Nanobody design against a Penicillium RNase III domain-containing protein

The target is an RNase III domain-containing protein from Penicillium, possibly just one domain of it.

Target sequence: MVRQLSLSSEEEVALAQIAGYRFKNKKLLEIAIQSRGSNFLWQGNERLSVLGQTTLTMCIELIGCATGQYKVEMDASRKELASRERLIQLGRNLGLAKFIRLGNSCPGTVAPGQMLSAVQALIAAIYLDSSMDIQQIMHVLNHMGLISGTYDQVLRYVE

Starting nanobody, numbered sequentially along the chain: QVQLVESGGGLVQAGGSLRLACIASGRVSDIYLMAWFRQAPGKEREFVAAITWSGGDTYYGESVKGRFTISRDNAKNTVYLQMNRLKPEDTAVYFCAATVNFFGRLRDPEDYDFWGQGTQVTVSS

Backbone model:
Amino acid sequence: MVRQLSLSSEEEVALAQIAGYRFKNKKLLEIAIQSRGSNFLWQGNERLSVLGQTTLTMCIELIGCATGQYKVEMDASRKELASRERLIQLGRNLGLAKFIRLGNSCPGTVAPGQMLSAVQALIAAIYLDSSMDIQQIMHVLNHMGLISGTYDQVLRYVE
Amino acid sequence: QVQLVESGGGLVQAGGSLRLACIASGRVSDIYLMAWFRQAPGKEREFVAAITWSGGDTYYGESVKGRFTISRDNAKNTVYLQMNRLKPEDTAVYFCAATVNFFGRLRDPEDYDFWGQGTQVTVSS
Repeated sequence: MVRQLSLSSEEEVALAQIAGYRFKNKKLLEIAIQSRGSNFLWQGNERLSVLGQTTLTMCIELIGCATGQYKVEMDASRKELASRERLIQLGRNLGLAKFIRLGNSCPGTVAPGQMLSAVQALIAAIYLDSSMDIQQIMHVLNHMGLISGTYDQVLRYVE
Repeated sequence: QVQLVESGGGLVQAGGSLRLACIASGRVSDIYLMAWFRQAPGKEREFVAAITWSGGDTYYGESVKGRFTISRDNAKNTVYLQMNRLKPEDTAVYFCAATVNFFGRLRDPEDYDFWGQGTQVTVSS
């Protein structure tokens, strides 16, 4: 039983609007917004954050291929779009700070690393909740302002 | 929504140096890349150098690698091109360019959204 995480209906609606996605399995969302330090979730969102960074970079690279970038441009785009600094700033601009659960021994403002992990974990949680639907996650990333490319560009590339 | 103004061009003897500057104004927070291109008479526009606005990563054309250095001062919204050991072959109009597009090709002038009017660099033998 996960006791340190509780989302109100208002919070669920707000997060769905931020992401442009409504969770089927709310437990994934609850894990994604939980920082490390919980007595019941030792890693908090850390596993999801690793997956989320990979998911984001895969989507960036798919668009790079579809738009005709070479390796050097794809490397540059990934480095910039998925940078720590950009992801933190985007998470703050989206208003994610008020949803992030901090550990019992560490109440206060959301640290940059906690914001980064939450953004990454949210991406992974949506990807998993959508049954790894690449079209859905690319739509979400576009909605959140993380990428500007679309799934349709990727489809035209492979046709 | 981004305006670019170059300066620093002129006449210089072979082996000499020049420093170009490009000042960006307008919606500069959206810029991903700033670059220098050059166009010699009768030739196509050639990629010289590029720099990522936030990260400061640099890229160079093969003909200028090791001689030219691109740098930025984000506080002044300015990109510089330090040109050392200049050759007559470097004679061209040098253009500053910028893009907000993360999915273009950094060496391709068609993928840059904003352009300066150019500054002449002439290298005499």

All structures and binding effects described here are computed, not measured.

The first step makes S54M and F103M, and we'd expect binding to be far weaker than that of the running best, the starting design. The binder's Ser54, in CDR2, hydrogen-bonds to the target's Glu80, and Phe103, in CDR3, packs against the target's Ile60, Ile63, Thr67 and Leu81. Methionine offers neither a hydroxyl nor a flat ring. The variant cannot be placed reliably on the target, and either change could be responsible.

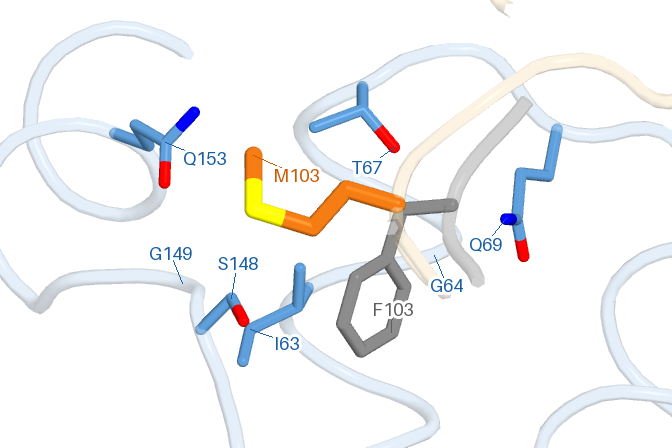
F103M near the target's Ile63, Thr67 and Gln69, with the old side chain gray, the new one orange and target residues blue. These views use one predicted model apiece and draw its polar contacts as dashes; the text goes by what most predictions agree on, which may be fewer bonds.

The next step is S54D alone, and the predicted verdict is far worse. No dependable binding arrangement emerges. Aspartate would put a negative charge where serine hydrogen-bonds to the target's acidic Glu80, so repulsion and the loss of the hydroxyl are plausible causes.

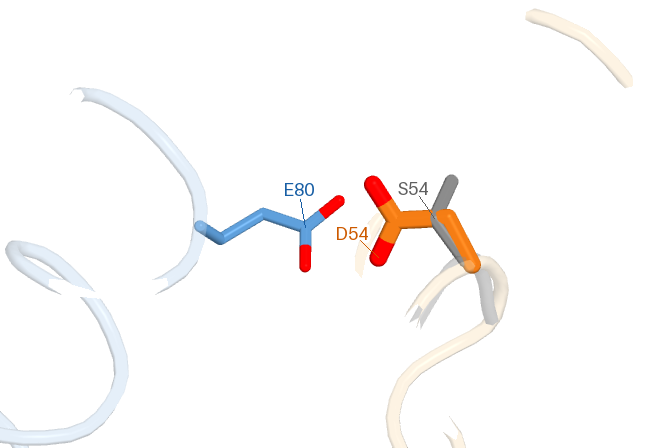
S54D beside the target's Glu80, overlaid on the earlier design's pose.

The binder with D57N and L106I is predicted to underperform the running best by a wide margin. Its Asp57, in CDR2, forms a salt bridge with the target's Lys79, which neutral asparagine cannot do. Leu106, in CDR3, lies against the target's Glu73 and hydrogen-bonds to it through the backbone, and isoleucine branches closer to that backbone. The variant's placement is uncertain, and the two effects cannot be separated.

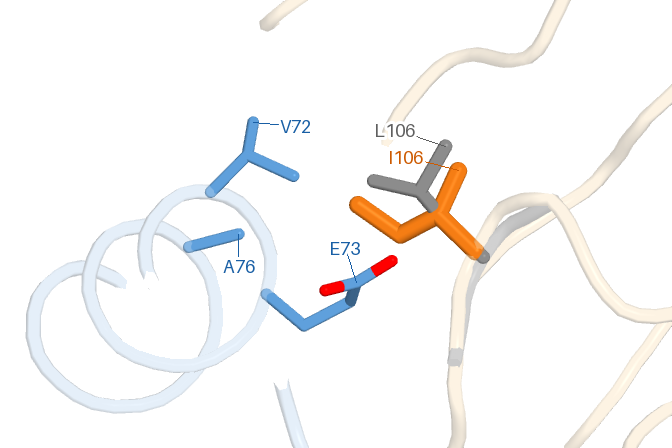
L106I near the target's Val72, Glu73 and Ala76, overlaid on the earlier design's pose.

For the variant with S54T and D57N, we'd expect much weaker binding than the running best's. Threonine keeps a hydroxyl for the target's Glu80 but adds a methyl group, while asparagine gives up the charge that pairs with Lys79. Mild as both changes look, the model finds no convincing fit.

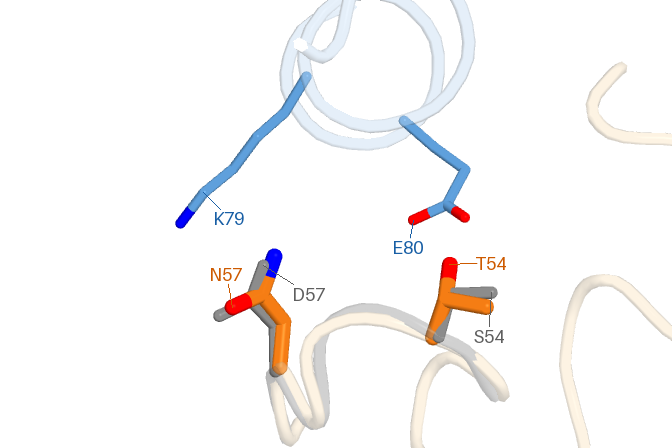
D57N and S54T by the target's Lys79 and Glu80, overlaid on the earlier design's pose.

In short, the prediction for S54T with F103L is much worse. Leucine is hydrophobic but smaller than phenylalanine, and may cover the target's Ile60, Ile63 and Leu81 less well. With no trustworthy model of the complex, the threonine next to Glu80 remains an equally possible cause.

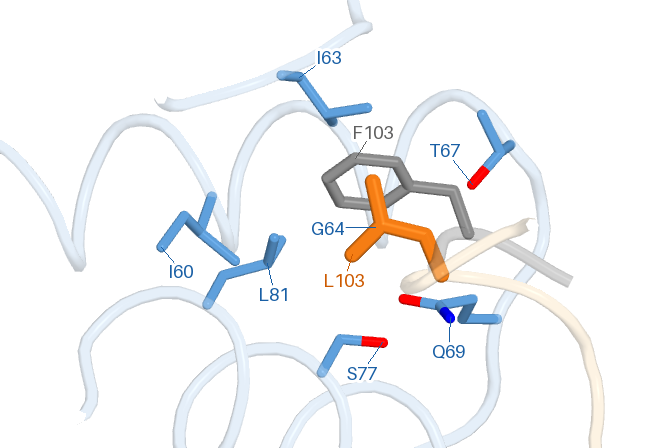
F103L among the target's Ile60, Ile63, Thr67 and Leu81, overlaid on the earlier design's pose.

The binder with R105K roughly matches the running best in predicted binding. Arg105, in CDR3, rests against the target's Tyr70, whereas lysine rests against Gly68 in the same loop. One long, positive side chain seems able to stand in for the other here. The change is not kept, so the starting design remains the running best.

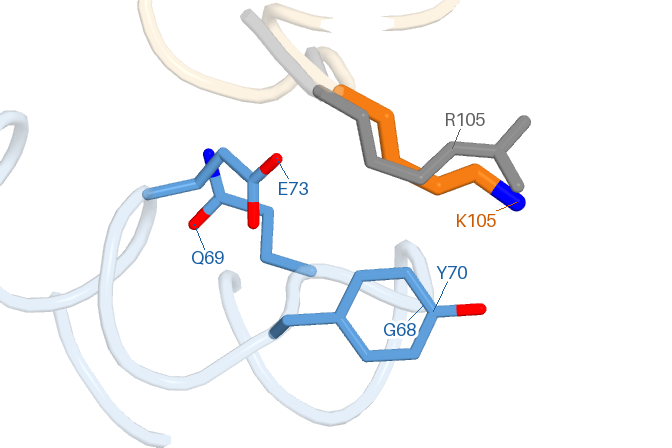
R105K beside the target's Gly68, Gln69, Tyr70 and Glu73.

With Y32E and T52I, we'd expect binding to fall far below the running best's. The binder's Tyr32, in CDR1, packs on the target's Glu80 and hydrogen-bonds to the backbone of Ser77, while Thr52, in CDR2, only grazes Glu80. The changes bring a like charge and a nonpolar group close to that glutamate. Either may be unwelcome, and the variant finds no clear position on the target.

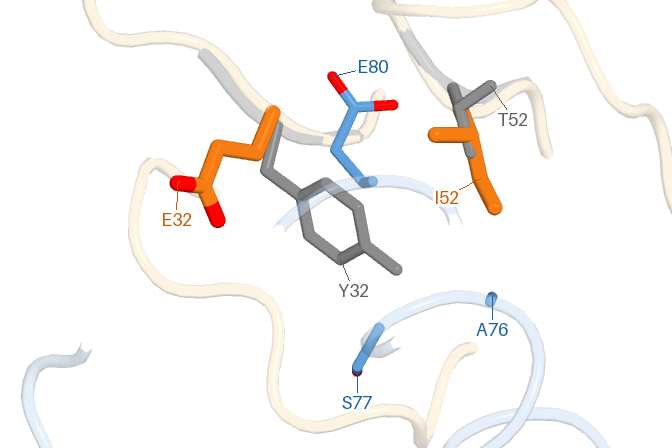
Y32E and T52I near the target's Ala76, Ser77 and Glu80, overlaid on the earlier design's pose.

Summed up, Y59Q with L106P is predicted to be far worse. Glutamine removes the CDR2 ring that lies on the target's Val72. Proline replaces the leucine that contacts Glu73, restricting the backbone and removing its amide hydrogen. Both are plausible liabilities, but the modelled complex is too uncertain to tell them apart.

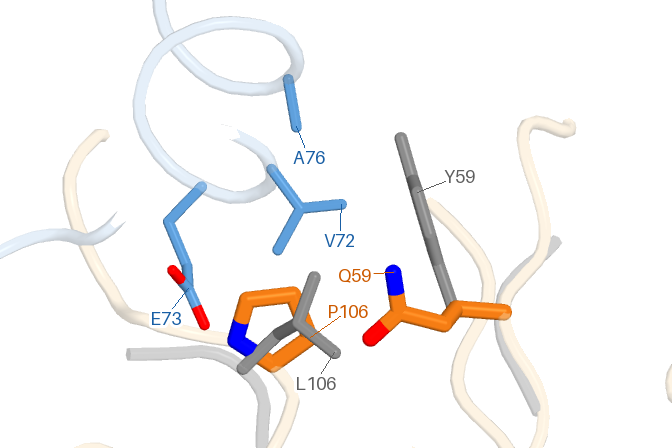
L106P and Y59Q near the target's Val72, Glu73 and Ala76, overlaid on the earlier design's pose.

The binder with D57E and F103L is expected to trail the running best badly. Glutamate keeps the charge that suits the target's Lys79 but reaches farther, and leucine again takes the ring off the patch around Ile63 and Leu81. No reliable fit results. Since F103L has a partner change both times, its own cost stays unknown.

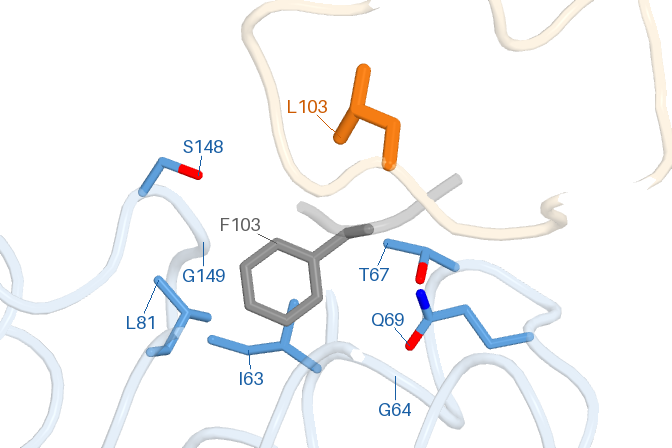
F103L near the target's Ile63, Thr67, Gln69 and Leu81, overlaid on the earlier design's pose.

For Y32N with Y59M, we'd expect far weaker binding than the running best's. The binder loses the tyrosines that pack on the target's Glu80 and Val72, and no well-defined complex is found. Short asparagine and flexible methionine may be poor substitutes for broad rings, though neither change is tested alone.

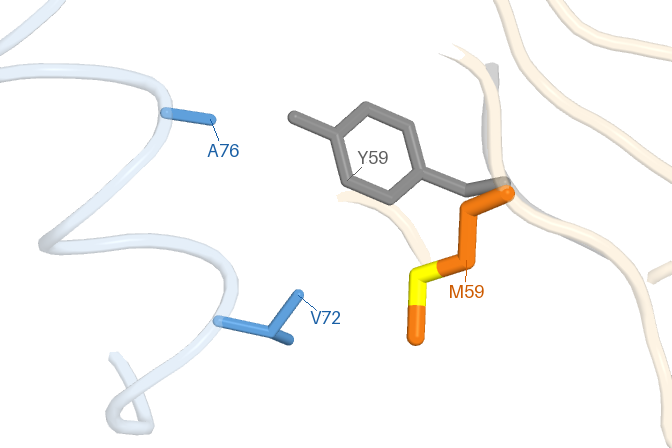
Y59M beside the target's Val72 and Ala76, overlaid on the earlier design's pose.

In a word, the prediction for F102V with G104I, both in CDR3, is better. Like the phenylalanine, Val102 packs on the target's Glu80 and Leu81 and makes a backbone hydrogen bond to Ser77. It adds packing on Ser77 but loses the backbone bond to Gln69. Ile104 keeps glycine's backbone bond to Gln69.

Nearby, the binder's Phe103 trades its packing and hydrogen bond with Thr67 for packing on Gln69 and Ser77, and Tyr32 loses its bond to Ser77. The branched side chains may settle the loop into a closer fit, but neither can be credited alone. Both are carried forward in the new running best.

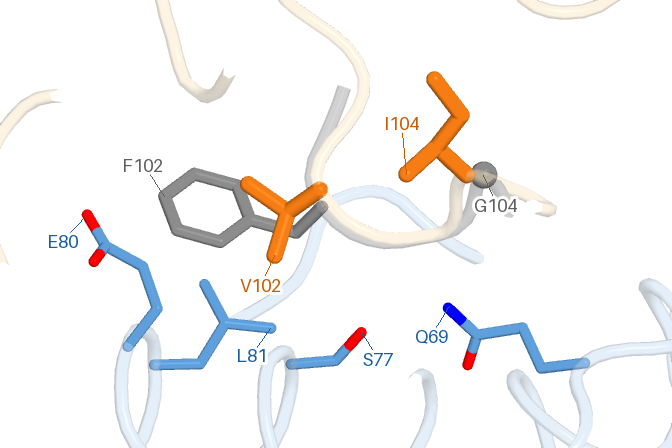
F102V and G104I against the target's Gln69, Ser77, Glu80 and Leu81.

The binder with G55N and D111H is predicted to outbind the running best. Neither original residue has a steady contact with the target. Afterwards Asn55, in CDR2, just brushes the target's Lys79, and His111, in CDR3, still makes no lasting contact. Elsewhere, Val102 recovers its backbone bond to Gln69, Phe103 packs on Thr67 again and Arg105 packs on Tyr70. The changed residues' own contacts do not explain the gain, which may be indirect. Both changes are kept.

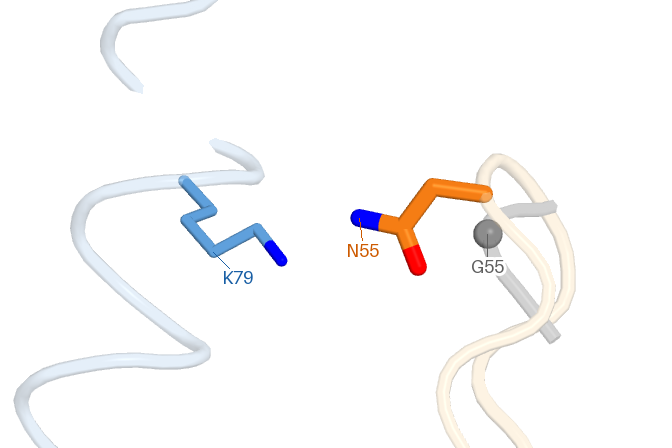
G55N beside the target's Lys79.

For the L106F variant, we'd expect binding to be stronger than the running best's. Phenylalanine keeps leucine's packing and backbone hydrogen bond with the target's Glu73 and also reaches Val72. The binder's neighboring Arg105 gains packing on Gln69 and a hydrogen bond to Tyr70. The larger nonpolar face probably covers this part of the helix more fully and steadies the loop. This variant becomes the running best.

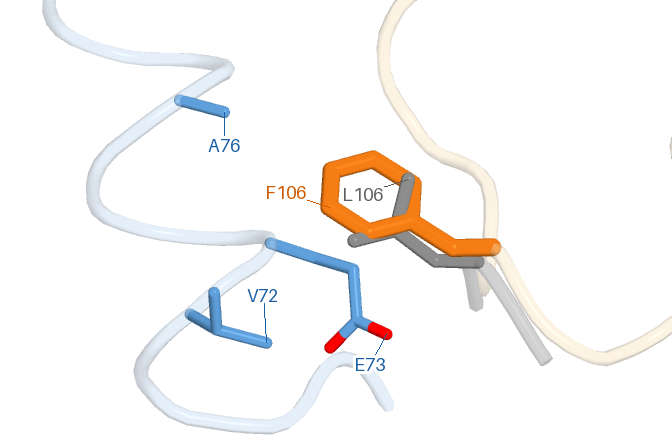
L106F against the target's Val72, Glu73 and Ala76.

Put briefly, F106N is predicted to be far worse. Asparagine retains the backbone bond to the target's Glu73 but packs on neither that residue nor Val72, and the binder's Arg105 loses its Gln69 packing and Tyr70 hydrogen bond. This suggests that the backbone bond is not enough and that the position needs nonpolar bulk. Phe106 stays.

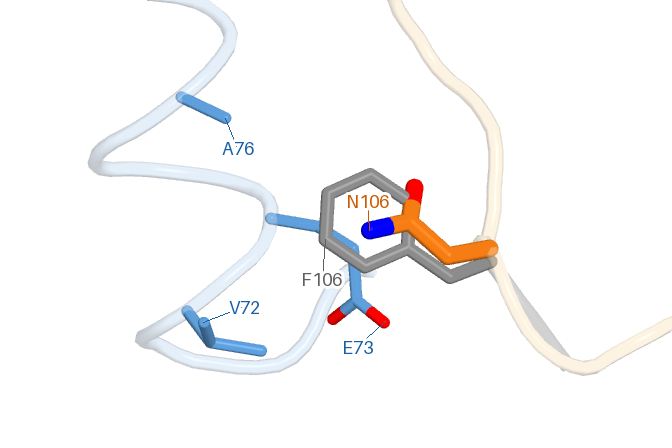
F106N beside the target's Val72, Glu73 and Ala76.

The binder with D57G and F106Y is predicted to underperform the running best by a large margin. Glycine gives up the salt bridge to the target's Lys79. Tyrosine keeps both kinds of contact with Glu73 but no longer packs on Val72, and the binder's Arg105 loses its hold on Tyr70. The missing charge, the added hydroxyl or both could be to blame, and neither change is kept.

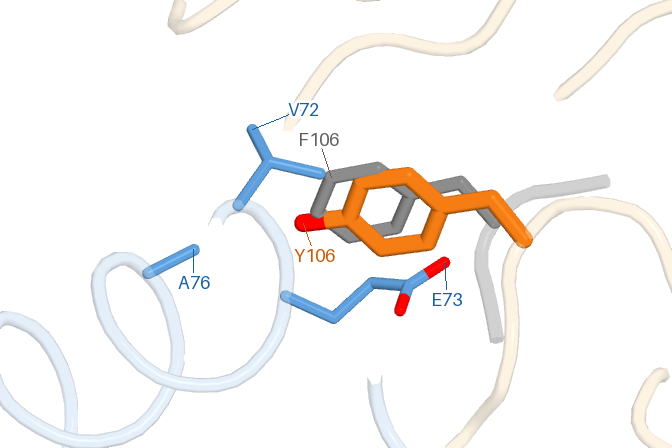
F106Y beside the target's Val72, Glu73 and Ala76.

The best design overall carries G55N, F102V, G104I, L106F and D111H. It is predicted to bind far better than the start, and its interface is modelled with confidence.

Final sequence: QVQLVESGGGLVQAGGSLRLACIASGRVSDIYLMAWFRQAPGKEREFVAAITWSNGDTYYGESVKGRFTISRDNAKNTVYLQMNRLKPEDTAVYFCAATVNVFIRFRDPEHYDFWGQGTQVTVSS

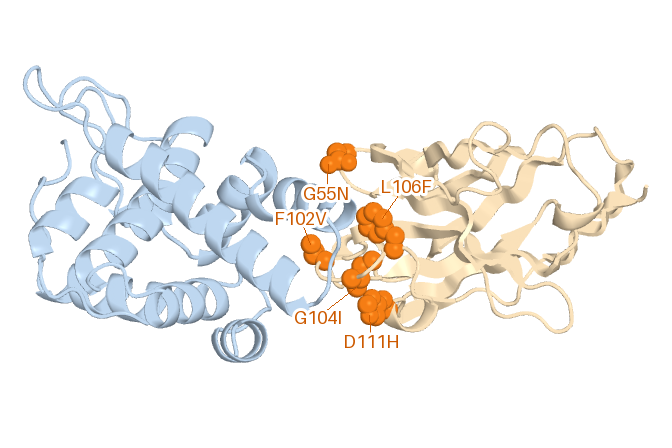
The final complex, with the target pale blue, the binder pale orange and side chains that differ from the start as orange spheres.

The predictions favor a binder whose CDR3 covers the target's nonpolar patches while hydrogen-bonding through its backbone to Gln69, Glu73 and Ser77. That means keeping Phe103 against the target's Ile60, Ile63 and Leu81, flanked by the branched pair Val102 and Ile104. Position 105 suits a long, positive side chain beside the target's Gly68 to Tyr70 loop, and position 106 does best with phenylalanine over Val72 and Glu73.

Outside CDR3, they favor a small hydroxyl, Ser54, and a ring, Tyr32, at the target's Glu80, along with acidic Asp57 at Lys79 and aromatic Tyr59 on Val72. Asn55 and His111 are favored as a pair, for unclear reasons. The clearest things to avoid are a negative charge at binder position 54 and a small polar residue at 106. Replacing Tyr32, Asp57, Tyr59 or Phe103 also looks risky, although that evidence comes only from paired changes.